Refining a minibinder against an SRPBCC domain protein

The binder covers a surface of an SRPBCC domain-containing protein from Phenylobacterium sp. where helices and loops bring together aromatic side chains, polar groups and positive charges. All structures and effects described here come from computation, not from experiment.

Target sequence: MAESGIHCEPLRRNGAYLKGVMTLHTPHAPDAVWAALTEPEHLVNWLAPGEIELRPGGAVRLDFQHSGVVIDSQVLRLNPPTTLSYSWSRPGEPLRPIDWTLVADGEEGSPLTLCVQVPGSEDAARACAGWAAHLEMLAACLEGVPVKFPFETFQARRAAYAAGHALSG

Starting binder, 64 residues: MKTLDELLKEYNNKLSDLPTRDPEIYYQMDAIYEKYKDDNSDENIEEFEKELEKLLKKYKKLKR

In silico complex, binder last:
Amino acid sequence: MAESGIHCEPLRRNGAYLKGVMTLHTPHAPDAVWAALTEPEHLVNWLAPGEIELRPGGAVRLDFQHSGVVIDSQVLRLNPPTTLSYSWSRPGEPLRPIDWTLVADGEEGSPLTLCVQVPGSEDAARACAGWAAHLEMLAACLEGVPVKFPFETFQARRAAYAAGHALSG
Amino acid sequence: MKTLDELLKEYNNKLSDLPTRDPEIYYQMDAIYEKYKDDNSDENIEEFEKELEKLLKKYKKLKR
């Protein structure tokens, strides 16, 4: 509770992409955070069933089941336990980089930064609000008490992203 | 007559009873809400509820 803060920066343009940066402030050790980002038994509790092969070019396969949404991509960058990048896409879709950076020697726990980039034609406010909702679920997973998708905070964040970037919608 | 916000809370509770981690359902519910949120007429509220019920039934079928 006391350390489960999520800070979201306003969306900004990065060339043809819109970029959202958010940080989860957590008291949990870097190894525990890294395991939650990478291991199937944790991924299922805050993100999706599936797996990430932790090697350069390793397969990233996540299946949300009910909607039919599938992520089928590859690890783009990897430096355990601090850096993991992959695309939020299927074959034939545009690249949508997901960049995780974990600070191992932070002053109060292990700050986890997520950078989300989507093509400028896509709904970045919804995408980033969705990722912030998943970060809330990750924080709960790290506390050992997984929660369902936090719809109300998702709506509030989507509206805040849209208001800060109203000219992009 | 229930308000748009009361209906939204009701349907969010119904989705929370389903064993789903799929965010797409919530994205669609939010999109429906955004389409209807600025009109409090009885006709608009009735159509909003109809759309939410369609969404819920869609996902009930998928879990079977």

The binder's second helix lies against target F149, F151 and F154, with its acidic residues near target R126 and R158. The loop before that helix meets the target loop carrying F64, H66 and S67. Each step makes several substitutions in the parent, the best binder so far, and is judged against it.

The first mutant carries L18Q, Y27M and D30W; predicted target binding is greatly diminished. In the parent, the L18 backbone hydrogen-bonds to target K148, Y27 rests against target R126, G130 and F154, and D30 pairs with target R126 and R158. Losing that ring and charge is a plausible cause, but the mutant cannot be placed reliably, so its contacts are unknown. The parent stays.

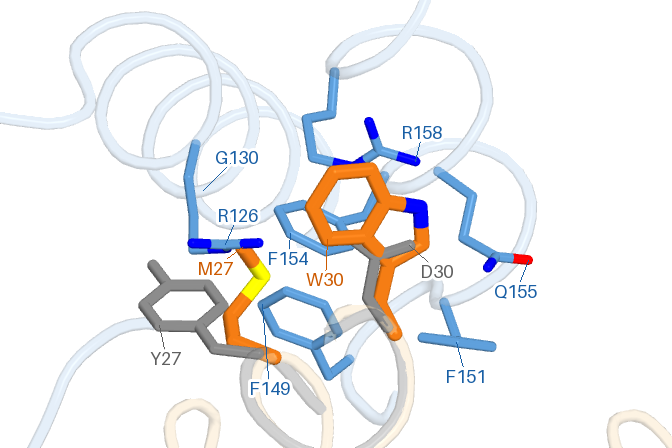
D30W and Y27M, overlaid on the parent's pose near target R126, F154 and R158, with old side chains gray, new ones orange and target residues blue. Each close-up shows one of several predicted models, with close polar atoms joined by dashes; the text goes by what most predictions agree on, which may be fewer bonds.

As a result of T20S, E24Y and Y26F, predicted affinity increases. E24 touched only target S67, whereas the tyrosine also reaches F64 and V69 and hydrogen-bonds to W88. A ring with a polar tip seems well suited to this mixed site, though its contribution is not isolated. S20 moves against target H66, and F26 keeps the contacts with target F149 and F151. This becomes the parent.

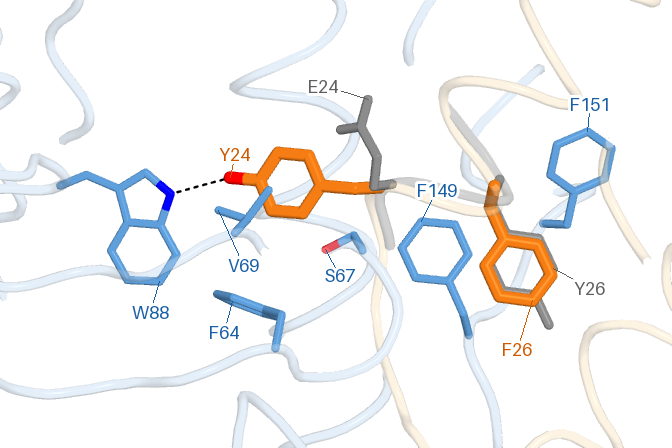
E24Y and Y26F beside target F64, V69, W88, F149 and F151.

The expectation for D22F, Y24F and Y27F is much weaker binding. D22 hydrogen-bonded to both the backbone and side chain of target S67; phenylalanine cannot, and only grazes target F64. F24 loses the bond to target W88, while F27 keeps the tyrosine's neighbors. The mutant is set aside.

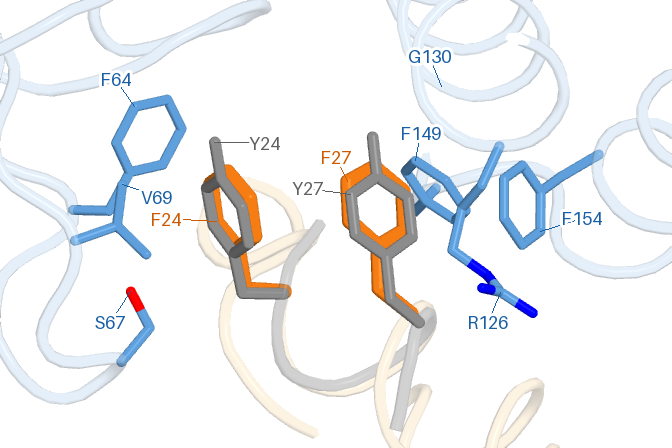
Y27F and Y24F among target F64, V69, R126 and F154.

The next mutant combines S20R, Y24F and Y27F; predicted binding is diminished, so the parent remains. R20 leaves target H66 and brings a positive charge close to target K148, and the bond to target W88 is again missing. This step shares two substitutions with the previous one but loses less, suggesting that D22F was especially costly.

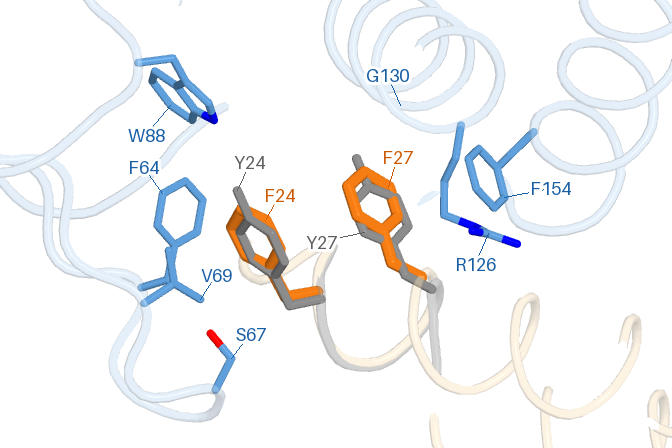
Y27F and Y24F near target W88, R126 and F154.

With R21N, P23S and M29L, predicted affinity rises sharply. P23 nestled against target F64, H134 and F149; serine gives up F64 but adds a hydrogen bond to H134, which proline cannot donate. N21 lets go of target N45 and retains M137, L29 stays on target F151, and D22 gains a bond to the target H66 backbone. Better polar pairing may explain the gain, and all three substitutions carry forward.

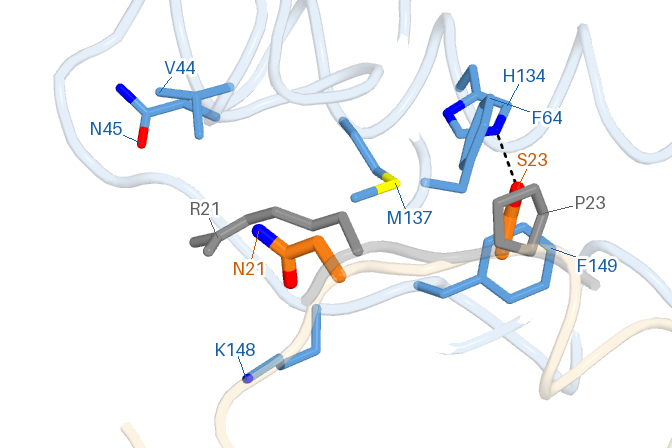
R21N and P23S near target N45, F64, H134, M137 and F149.

L8M, P19M and L29F are expected to weaken binding. M8 and F29 meet target F151 as the leucines did, and M19 leans on target H66. The binder loop, however, trades contacts: S20 moves toward target K148 and F149, and L18 loses its backbone bond to K148. Removing the rigid proline may allow this shift. The parent is kept.

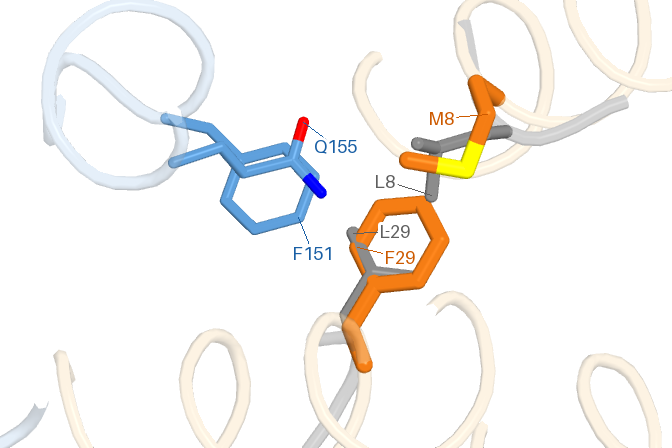
L8M and L29F beside target F151 and Q155.

In the mutant with N12D, A31D and L62I, predicted binding is about preserved. Alanine scarcely reached target R126, while D31 forms salt bridges with R126 and R158. Yet binder D30 loses its bridge to R126 and binder E34 its bridge to R158, so the acids seem to trade partners. D12 also sits near the like-charged target E152, and I62 touches target H66. None is adopted.

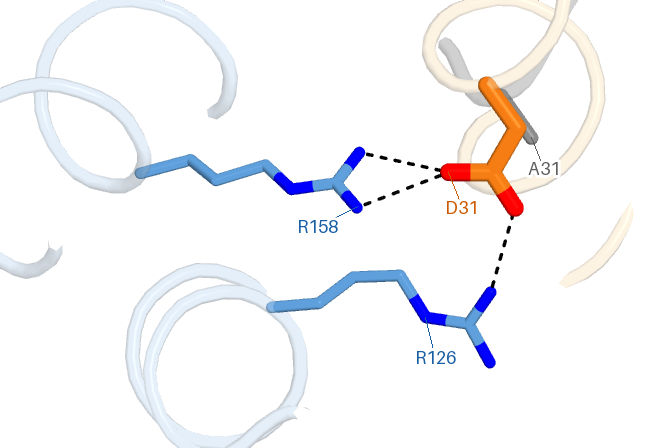
A31D facing target R126 and R158.

After Q28E, E34L and Y59M, predicted affinity holds roughly level and the parent stands. L34 still lies along target R158 without the salt bridge, suggesting that this charge pair is dispensable. M59 keeps target H66 but not S67, and position 28 loses only a faint contact.

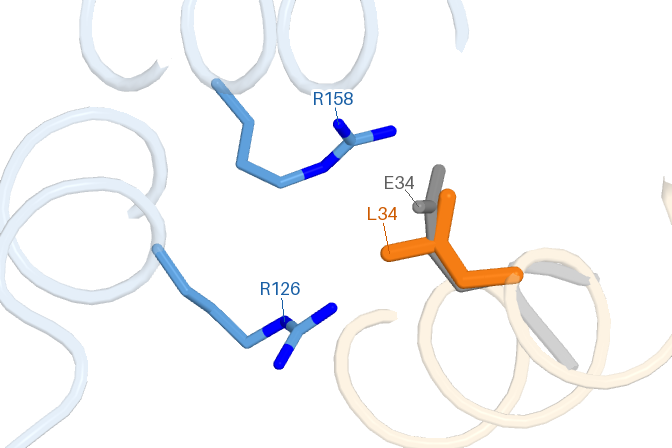
E34L near target R126 and R158.

Y27Q, D30Q and Y33V should, by the calculation, weaken binding severely. Glutamine offers neither the flat ring that Y27 sets against target F149 and F154 nor the charge that D30 offers the target arginines; Y33 merely brushed target Q155. As in the first step, which also replaced both Y27 and D30, no trustworthy placement emerges. The parent is unchanged.

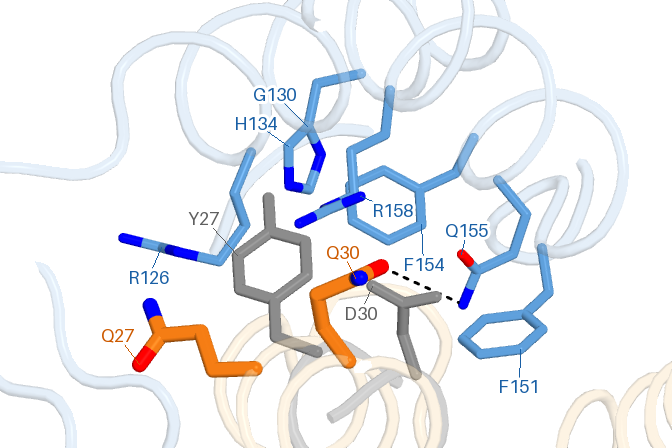
D30Q and Y27Q near target R126, F151, F154 and R158.

Another mutant bears N12M, F26I and L62D; its modelled binding is reduced, and it is dropped. M12 and I26 keep their aromatic partners, though a branched chain may cover target F149 and F151 less well than a ring. D62 loses a marginal contact with target H66. Elsewhere, binder L18 loses its bond to target K148, and binder D30 slips off target F151.

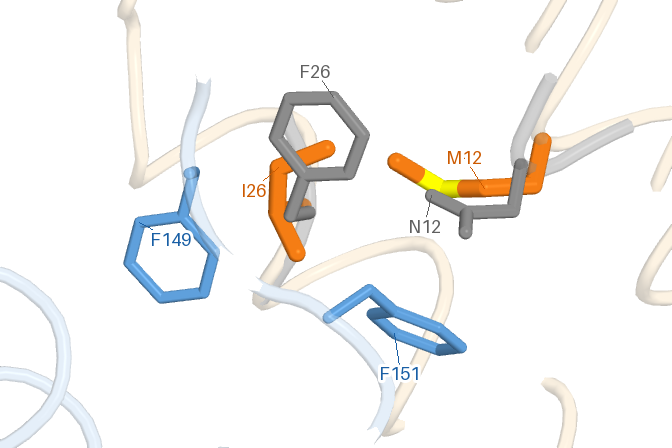
F26I and N12M against target F149 and F151.

As a result of A31D, E34Q and K63I, computed affinity increases. D31 again bridges target R126 and R158, despite the nearby negative charge of target D123, and binder D30 again gives up R126. Q34 all but leaves R158, while I63 finds target H66, which the lysine did not hold. A31D brought no net gain in its earlier combination, so easing the crowding of acids or adding the nonpolar contact may matter here. This is the new parent.

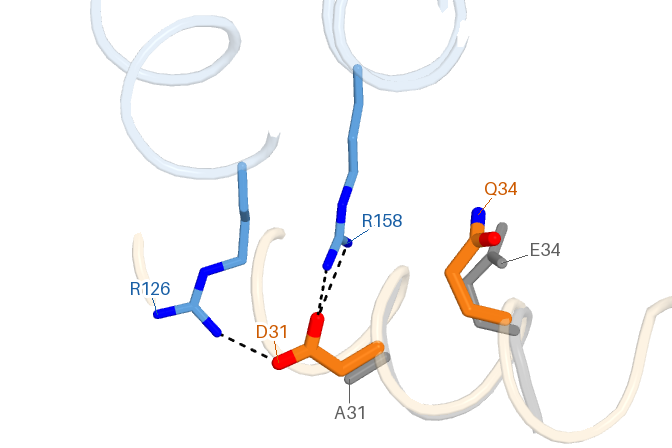
A31D and E34Q beside target R126 and R158.

The forecast for S20D, D30E and L62E is weaker binding. E30 retains its hydrogen bond to target Q155 but forms no salt bridge with target R158, so the acid's length appears to matter. D20 loses the serine's bonds to target H66 and K148, and position 62 stays peripheral. The parent is retained.

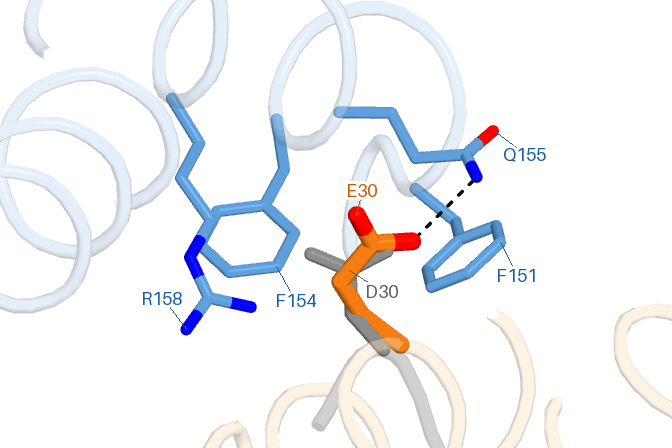
D30E among target F151, F154, Q155 and R158.

The mutant with L8M, N12H and F26Y shows essentially preserved binding in the model and does not replace the parent. All three positions still touch target F151, and Y26 also keeps target F149. Position 26 apparently accepts either ring.

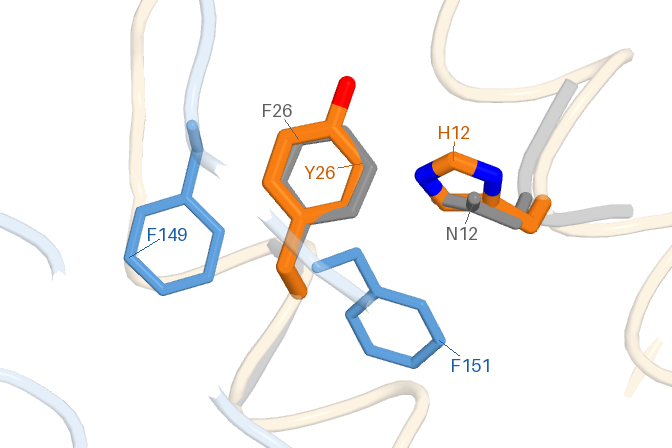
F26Y and N12H next to target F149 and F151.

With L18V, D22T and L29M, predicted affinity falls steeply. T22 holds none of the aspartate's bonds to target H66 and S67, and V18 loses the backbone bond to target K148. M29 stays on target F151. Both replacements of D22 accompany large losses, which points to it as an anchor. The parent stays.

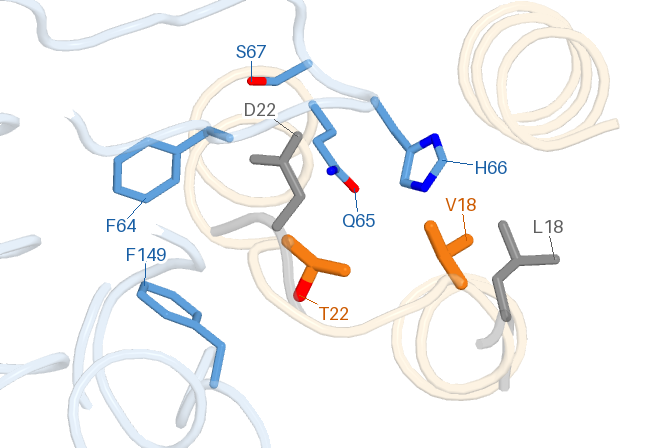
D22T and L18V near target F64, H66, S67 and F149.

Y24Q, Y27R and L29A are predicted to weaken binding greatly, and are discarded. Q24 still touches target F64 and V69 but makes no bond to W88. R27 puts a positive charge beside target R126, and A29 no longer reaches target F151. Any of these could contribute.

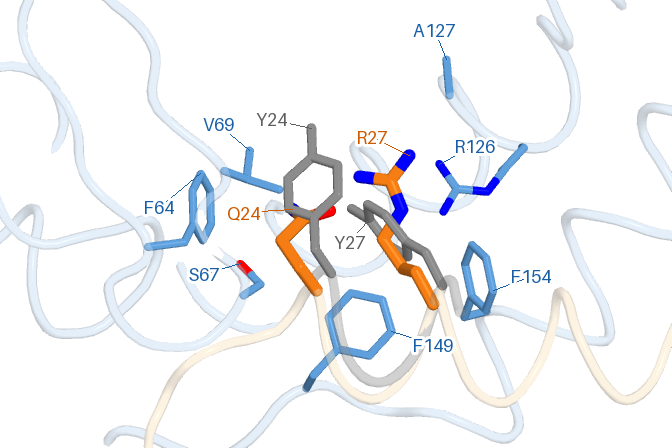
Y27R and Y24Q near target F64, V69, R126 and F154.

For the mutant N12L, Y27F and Y33P, predicted binding is diminished. L12 and F27 keep the old partners, so their contacts explain little. P33 loses a slight touch on target Q155, and proline may distort the helix. Binder L18 and I63 also release target K148 and H66, respectively. The parent is kept.

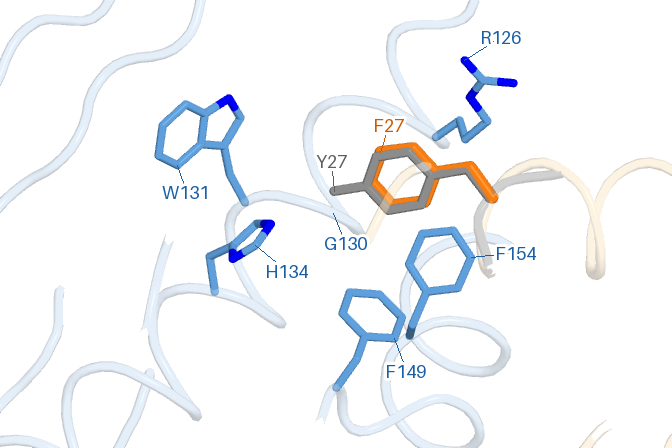
Y27F among target R126, G130, F149 and F154.

As a result of S23Q, Y24W and L62I, predicted affinity decreases. Q23 preserves the hydrogen bond to target H134 and adds contact with F64, and I62 settles against target H66. W24 covers target F64, S67 and V69 but lacks the tyrosine's bond to W88, a loss that the added contacts may not repay. The parent stands.

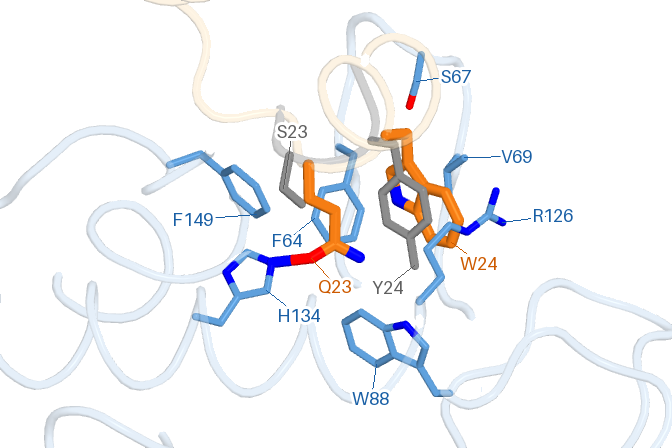
Y24W and S23Q near target F64, V69, W88 and H134.

The best design carries T20S, R21N, P23S, E24Y, Y26F, M29L, A31D, E34Q and K63I. Its interface is modelled with confidence, and it is predicted to bind far better than the starting binder.

Final binder: MKTLDELLKEYNNKLSDLPSNDSYIFYQLDDIYQKYKDDNSDENIEEFEKELEKLLKKYKKLIR

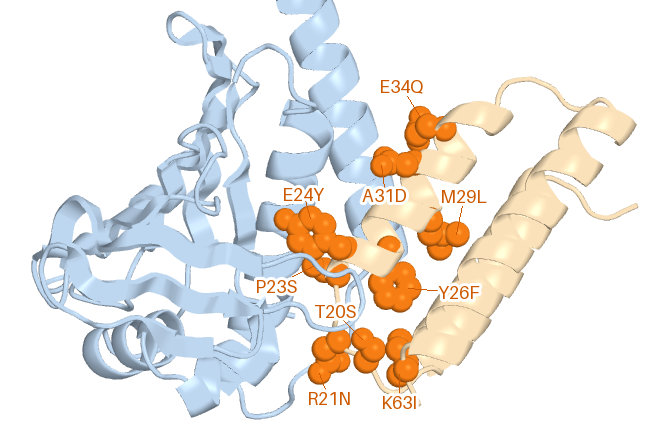
The final complex, with the target pale blue, the binder pale orange and side chains that differ from the start as orange spheres.

For this target, the predictions favor a binder whose second helix and preceding loop carry the interface, though combined substitutions make each assignment an inference. On the polar side, they favor aspartate at 22 for target H66 and S67, serine at 20 for H66 and K148, and serine at 23 for H134. Tyrosine at 24 both covers target F64 and V69 and bonds to W88. Over target F149, F151 and F154, they favor phenylalanine or tyrosine at 26, tyrosine at 27 and leucine at 29. Aspartates at 30 and 31 suit target R158 and R126, while position 34 need not be charged. Positions 8 and 12 appear more tolerant.

The predictions argue against replacing D22, Y24, Y27 or D30, even with close relatives, and against placing positive charge beside target R126 or K148. They also discourage proline within the second helix at 33, and changes that cost the L18 backbone its bond to target K148.